# A helical minibinder on a Bacteroides DUF3168 protein

The binder covers one face of a β-sheet and an adjoining loop on a DUF3168 domain-containing protein from Bacteroides. The sheet mixes hydrophobic side chains with charged ones, while the loop offers nonpolar residues, an aspartate and exposed backbone.

Target sequence: MTGISVLKSIHSLLSNNTELTAIVNNKMFPLIALSDTAFPFIVYRKGSVNIEYCKDGLIADNFNVEIIVASKTYNESVEIAEIVRNTIELKKIDNIKSIRLSSATEDFNEDTYIQYLTFDTKISL

Starting binder, 72 residues: NPEEARFPPSAQARLRALRAEFEALVEARIEEKVREEGEGERERIEREVRREASNAWIVLRSIFRREVRREQ

Initially, the binder's helix 1 touches target L34, and helix 2 runs from that loop across the sheet. All structures and outcomes here are model predictions, and experiments might show different effects. Each step makes replacements in the binder and is compared with the working design, the best so far.

## The loop and the strands

Step 1, E52D with I58L in helix 2, is predicted to be neutral. Like the glutamate, D52 hydrogen-bonds to the target's loop backbone and leaves a negative charge near target D36. L58 still lies against target E110 and T112. It loses target N109, but binder R61 gains a salt bridge to E110. The starting binder remains the working design.

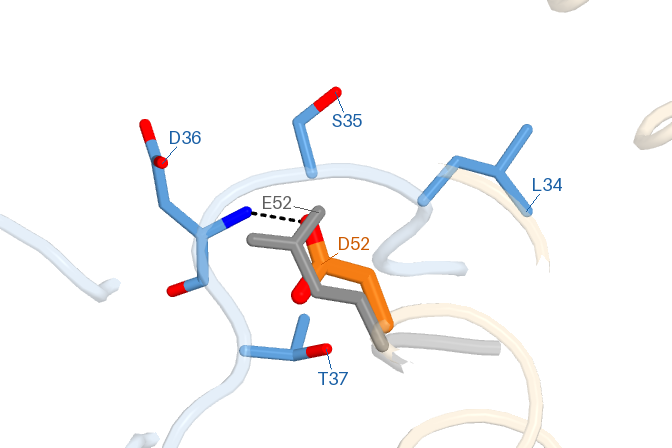
E52D beside target S35, D36 and T37, with the old side chain gray, the new one orange and target residues blue. Each close-up shows one of several predicted models, with close polar atoms joined by dashes; the discussion ignores those that don't recur across predictions.

Step 2 pairs F22M in helix 1 with E67M in helix 2 and scores below the working design. M22 preserves the contact with target L34, whereas uncharged M67 only grazes target R45. The lost salt bridge there is a plausible cost, and neither replacement is kept.

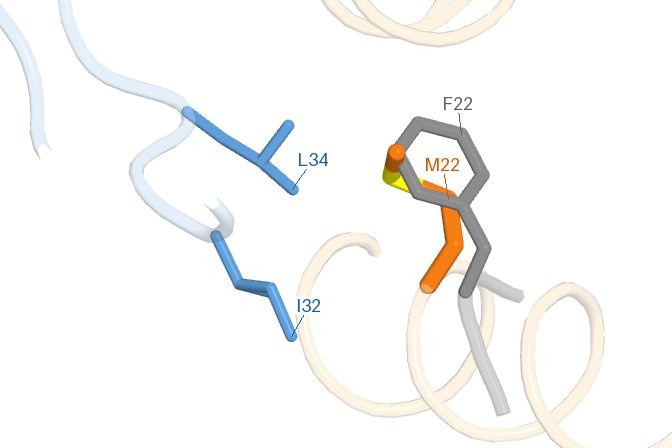
F22M with target I32 and L34.

In step 3, N55H and R66M in helix 2 leave the score about level. Histidine retains asparagine's hydrogen bond to the backbone of target T37 and extends its packing from target F39 to F41. M66 trades a salt bridge with target E66 for contact with target T105 and D107, staying against Y116. Added packing may offset the lost charge pair. The working design stands.

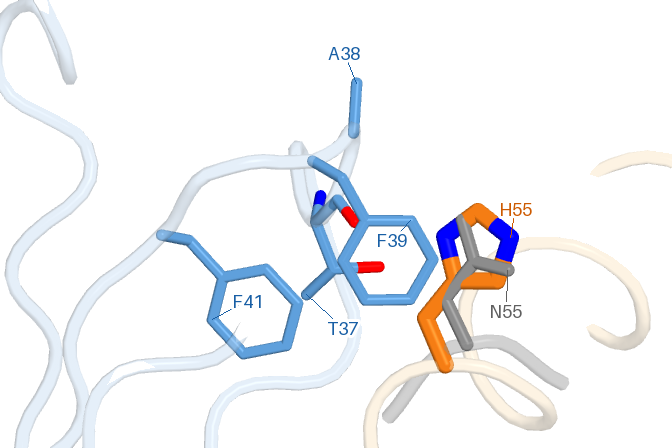
N55H with target T37, F39 and F41.

I58H with R66K, step 4, is predicted to be deleterious. I58 had rested on target N109, E110 and T112, and R66 had reached target E66 and Y116. The variant cannot be placed reliably, so no new contacts explain its result, and it is dropped.

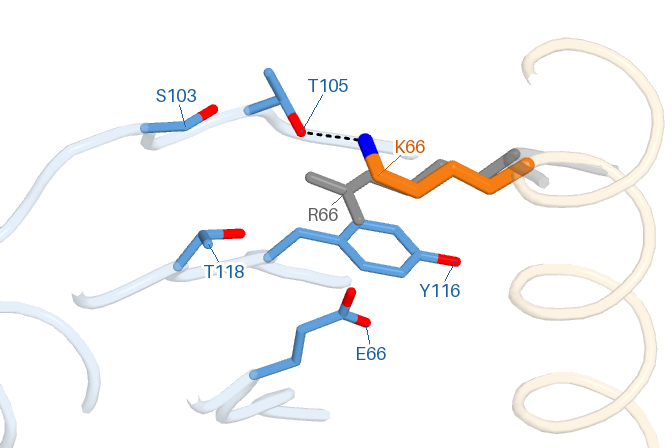
R66K near target E66, T105 and Y116.

## Around target T37 and Y116

Step 5 combines V26L in helix 1 with N55K in helix 2 and is inferior by the score. V26 only brushed target L34, while N55 bonded to the backbone of target T37. Flexible lysine may hold that bond less well than asparagine or histidine, but the new binding geometry is too uncertain to tell. Both are discarded.

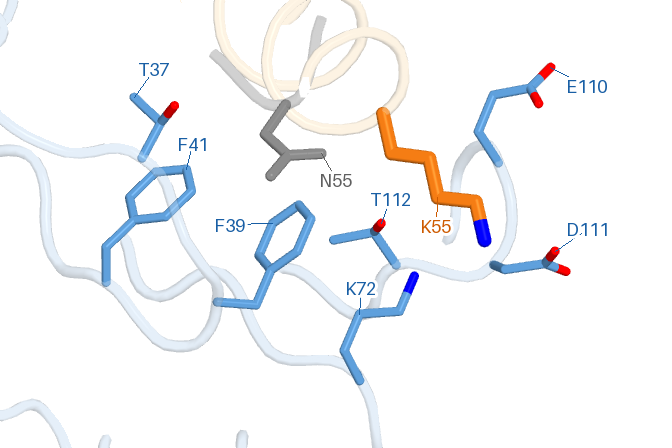
N55K near target T37, F39 and F41.

Step 6, L25M in helix 1 with E52L in helix 2, is predicted to bind much more tightly. M25 touches target L34 as leucine did. L52 rests on target A38 and keeps the main-chain hydrogen bond to target T37, without placing a negative charge beside target D36. Binder A56 and V59 also gain contact with target T37 and I32, respectively. Relief of repulsion may contribute, though the replacements are not tested separately. Both enter the working design.

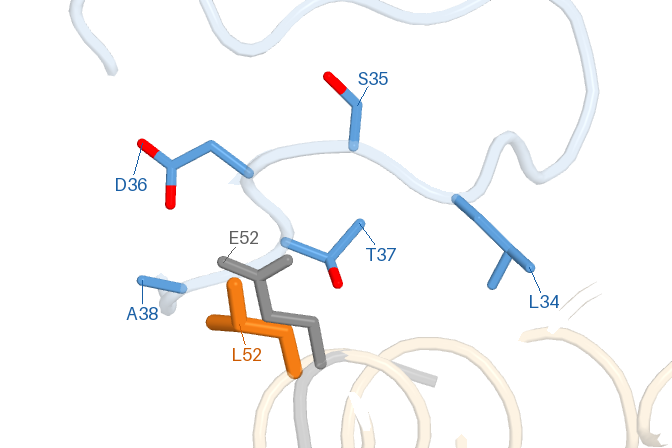
E52L with target D36, T37 and A38.

S62D and R70M, both in helix 2, make step 7 score below the working design. Serine hydrogen-bonded to target D107 and Y116. Aspartate keeps a bond to Y116 but probably repels D107. M70 also gives up the salt bridge to target E66, and the pair is set aside.

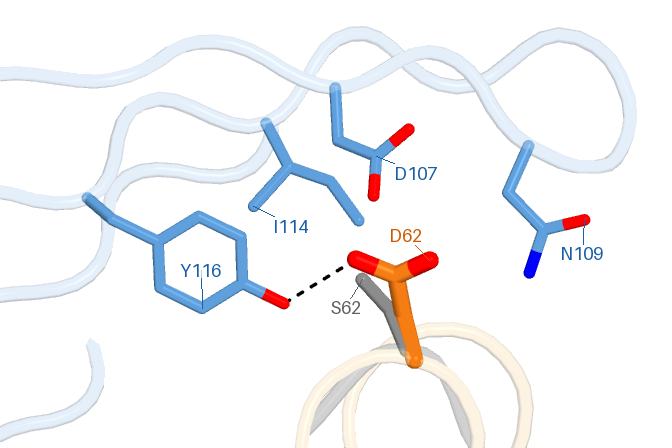
S62D with target D107, I114 and Y116.

Step 8 introduces L52K and A56I in helix 2 and is predicted to be strongly deleterious. K52 loses leucine's contact with target A38 and forms no salt bridge in return. The larger I56 reaches beyond target T37 to F41, while binder V59 leaves target I32. Extra bulk may shift the helix, and neither replacement stays.

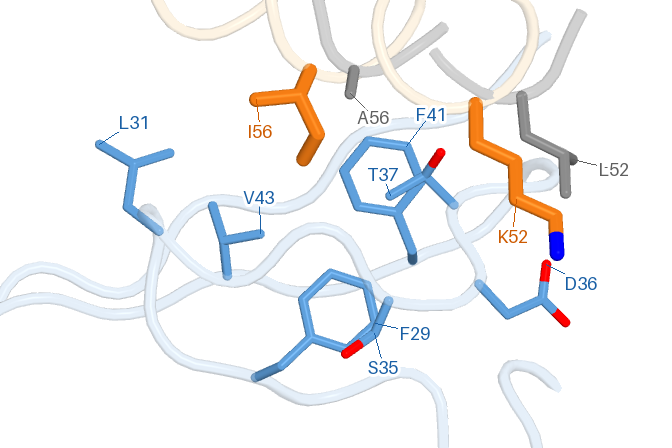
A56I and L52K with target D36, T37 and F41.

With S62V and I63L in helix 2, step 9 is inferior by the score. Valine touches target I114, but the hydrogen bonds to target D107 and Y116 disappear. L63 adds target L31 and R45 to its neighbors I68 and Y116, yet loses its main-chain bond to Y116. Broader packing apparently does not repay these polar losses, so the working design is unchanged.

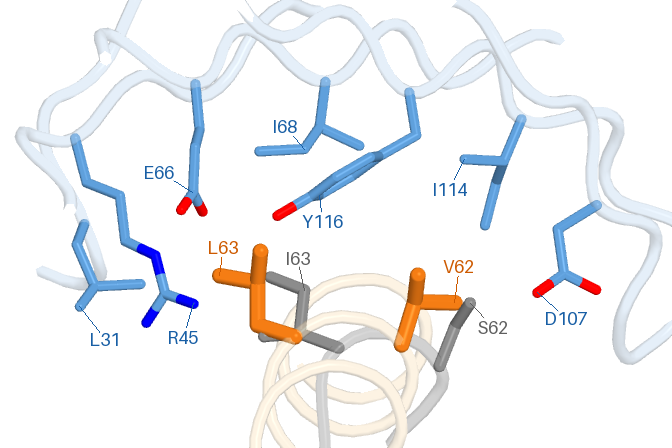
I63L and S62V with target I68, D107, I114 and Y116.

## Both helices at the loop

Step 10, S10D in helix 1 with L60Q in helix 2, scores far above the working design. Neither serine nor aspartate at position 10 contacts the target steadily. Q60 keeps leucine's contact with target I32, and its amide adds a hydrogen bond to the backbone of target L31. Binder F22 and M25 move from target L34 to I32, and binder R29 gains target S35. The new bond is a plausible explanation, although S10D may contribute. Both are carried forward.

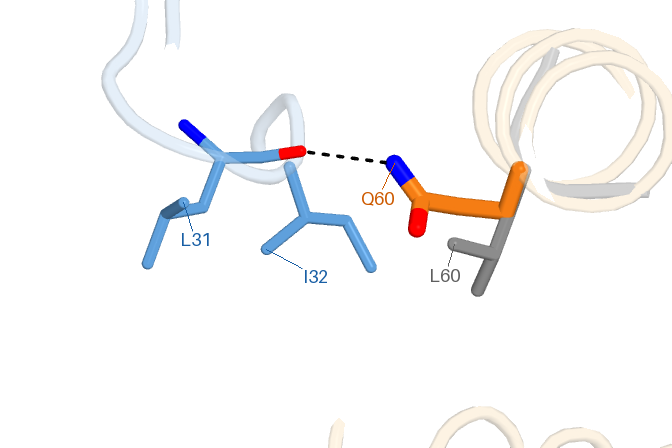
L60Q with target L31 and I32.

For step 11, N55V with V59M in helix 2, the prediction is much weaker binding. Valine has no side-chain group to reproduce N55's bond to target T37, and methionine needs more room than V59 occupied against target F41. With no dependable model of this complex, these remain possibilities. The pair is dropped.

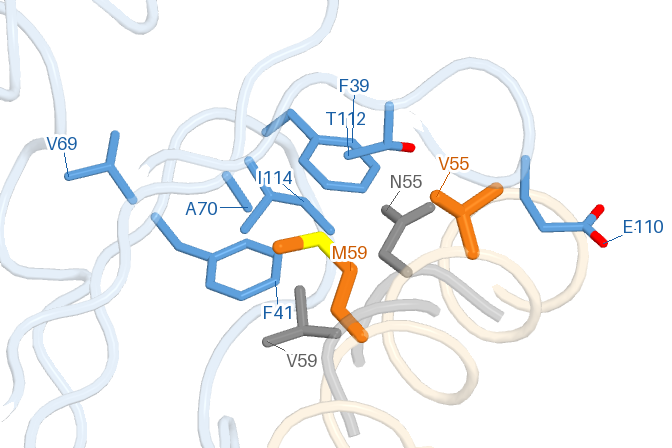
V59M and N55V near target F39, F41 and A70.

N55I and Q60I in helix 2, step 12, score far below the working design. The original amides bonded to the target backbone at T37 and L31, which isoleucine side chains cannot do. The variant's placement is again uncertain, so this explanation rests on chemistry alone. Neither is retained.

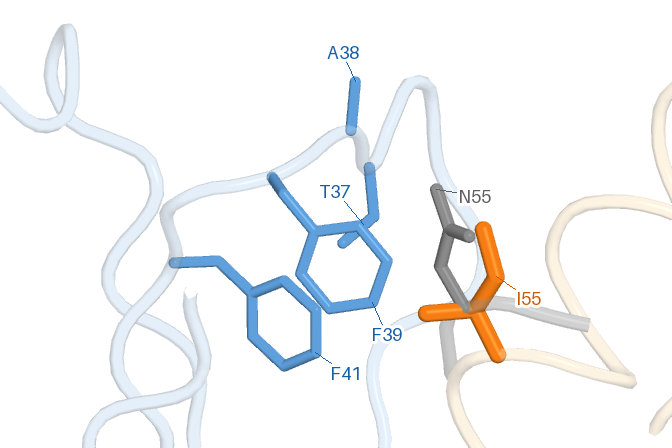
N55I near target T37, F39 and F41.

Step 13 makes R29E in helix 1 and A53L in helix 2, and is predicted to be strongly deleterious. R29 lay along target L34 to D36 and formed a salt bridge with the aspartate, whereas E29 has no lasting contact. L53 touches target L34 but loses alanine's backbone-to-backbone bond with target S35. Binder K33 also loses its bridge to D36. The hold on the loop appears to loosen, and both are rejected.

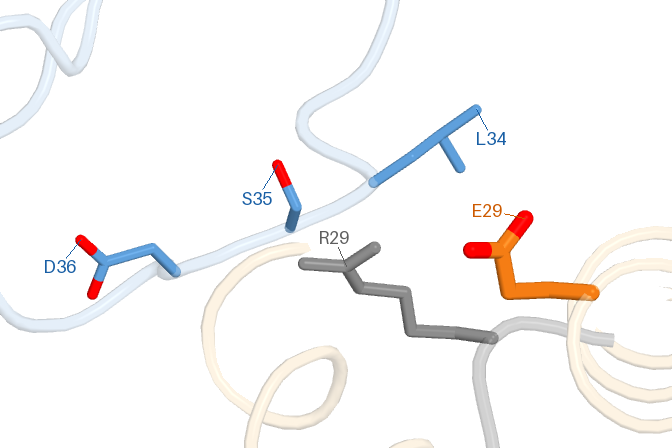
R29E with target L34, S35 and D36.

## The charged patch and the flanking loops

In step 14, R65K with E67D in helix 2 is predicted to bind more weakly. Both salt bridges survive, to target D107 and R45 respectively, so local contacts do not explain the decline. Farther away, binder F22 returns from target I32 to L34 and binder R29 loses packing on the loop. The working design stays as it is.

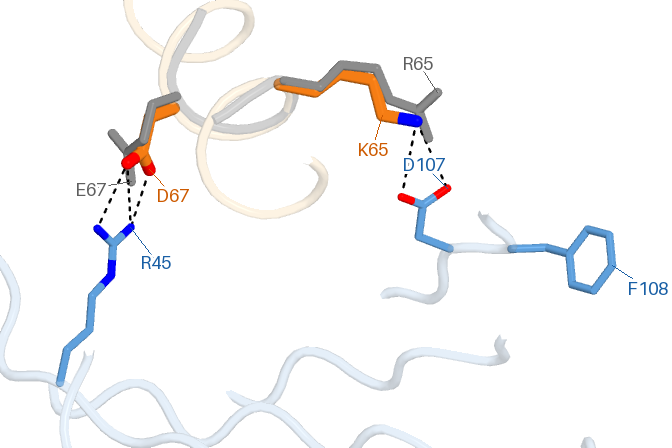
E67D and R65K with target R45 and D107.

Step 15, L52Q with Q60A in helix 2, is far inferior by the score. Q52 hydrogen-bonds to target D36 but lacks leucine's contact with target A38. A60 hardly reaches target L31, losing both the hydrogen bond there and the contact with target I32. The new polar contact seems poor compensation, and the pair is discarded.

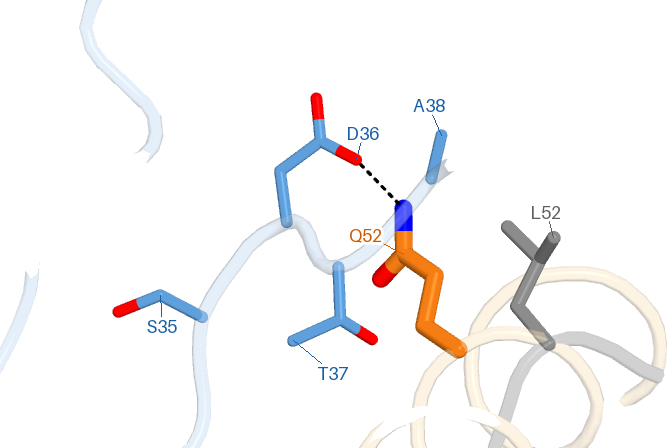
L52Q with target D36, T37 and A38.

I58V and R66P in helix 2 put step 16 below the working design in score. V58 retains target E110 and T112 and adds N109. P66 loses the arginine's hydrogen bond to target T105 and its contact with Y116, and binder R70 parts from target E66. Proline may also distort the helix. Neither is kept.

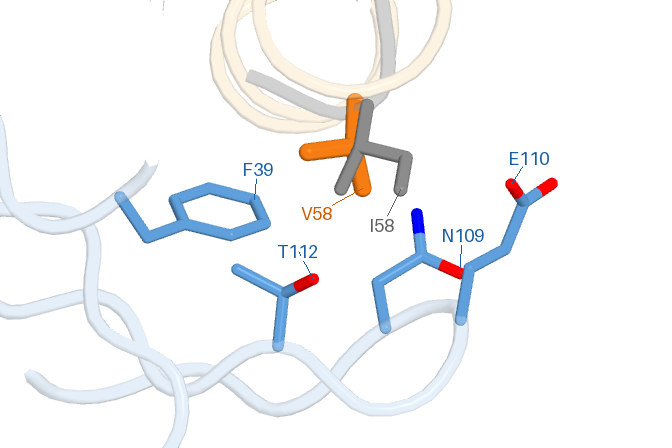
I58V with target N109, E110 and T112.

Step 17 joins R29E in helix 1 with I58Y in helix 2 and is predicted to bind far more weakly. E29 hydrogen-bonds to target S35, but a like-charge approach replaces the salt bridge to target D36. Y58 gains a main-chain bond to target N109 and loses target T112, while binder F22 and M25 leave target I32. As in step 13, the charge reversal is a likely contributor. Both are dropped.

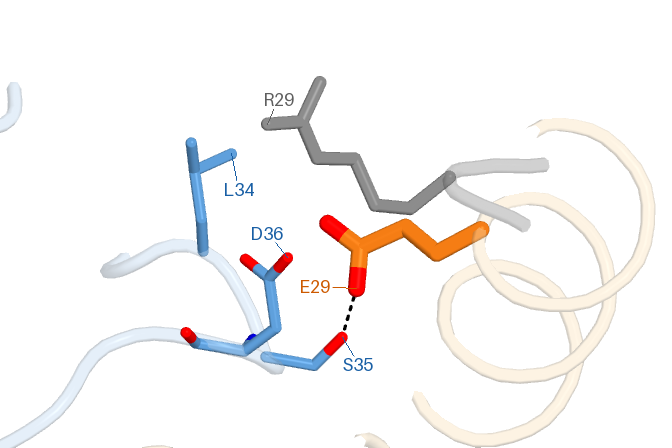
R29E with target L34, S35 and D36.

Step 18, F22L in helix 1 with Q60N in helix 2, is predicted to be highly deleterious. L22 only skims target I32, where phenylalanine sat firmly. The shorter N60 still touches I32 but bonds to the backbone of target A33 instead of L31, and binder K33 loses its bridge to target D36. This suggests that the amide's reach matters. The working design is unchanged.

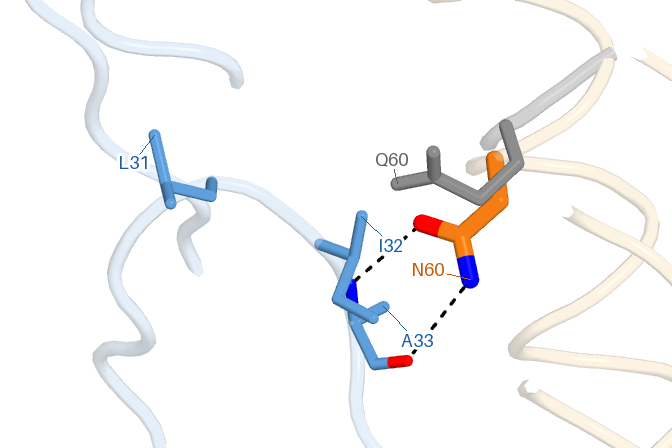
Q60N with target L31, I32 and A33.

F22E in helix 1 and R70Y in helix 2 make step 19 inferior by the score. Neither new residue keeps a steady target contact, so the packing against target I32 at position 22 and the salt bridge to target E66 both vanish. Either loss could matter, and neither replacement is adopted.

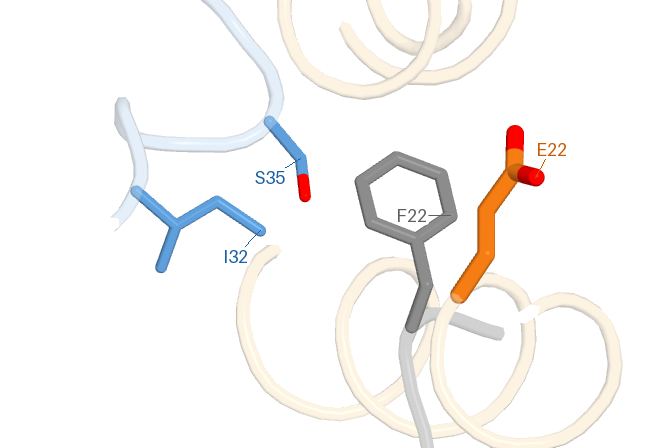
F22E near target I32 and S35.

## The whole interface

The best design comes from step 10 and carries S10D, L25M, E52L and L60Q. It scores far above the starting binder, and its interface is predicted with confidence.

Final sequence: NPEEARFPPDAQARLRALRAEFEAMVEARIEEKVREEGEGERERIEREVRRLASNAWIVQRSIFRREVRREQ

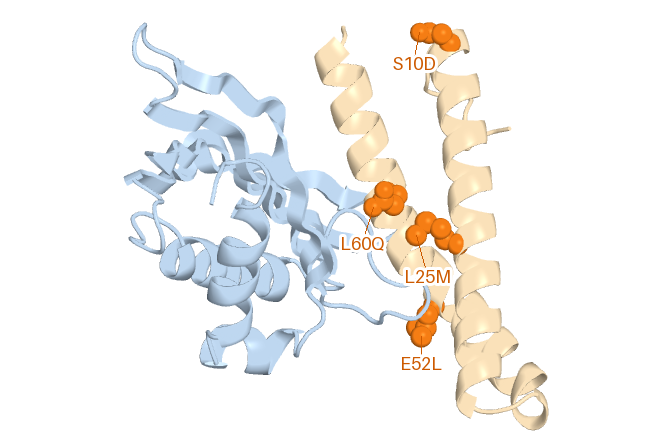
The final complex, with the target pale blue, the binder pale orange and side chains that differ from the start as orange spheres.

Because replacements come in pairs, each positional preference is an inference. At the target's loop, the predictions favor glutamine at binder position 60 to reach the L31 backbone, and asparagine or histidine at 55 to bond to the T37 backbone. They also favor nonpolar L52 against target A38, F22 and M25 against target I32, positive R29 beside target D36, and small residues at 53 and 56.

Across the sheet, the favored design sets V59 on target F41, I63 on target I68 and Y116, and a medium aliphatic residue at 58 by target T112. Small, polar S62 bonds to target D107 and Y116. Binder R65, E67 and R70 complement target D107, R45 and E66, while position 66 appears to accept methionine as well as arginine.

The predictions argue against negative charges beside target D36 or D107, proline at binder position 66, and exchanging the hydrogen-bonding side chains at 55, 60 or 62 for purely nonpolar ones.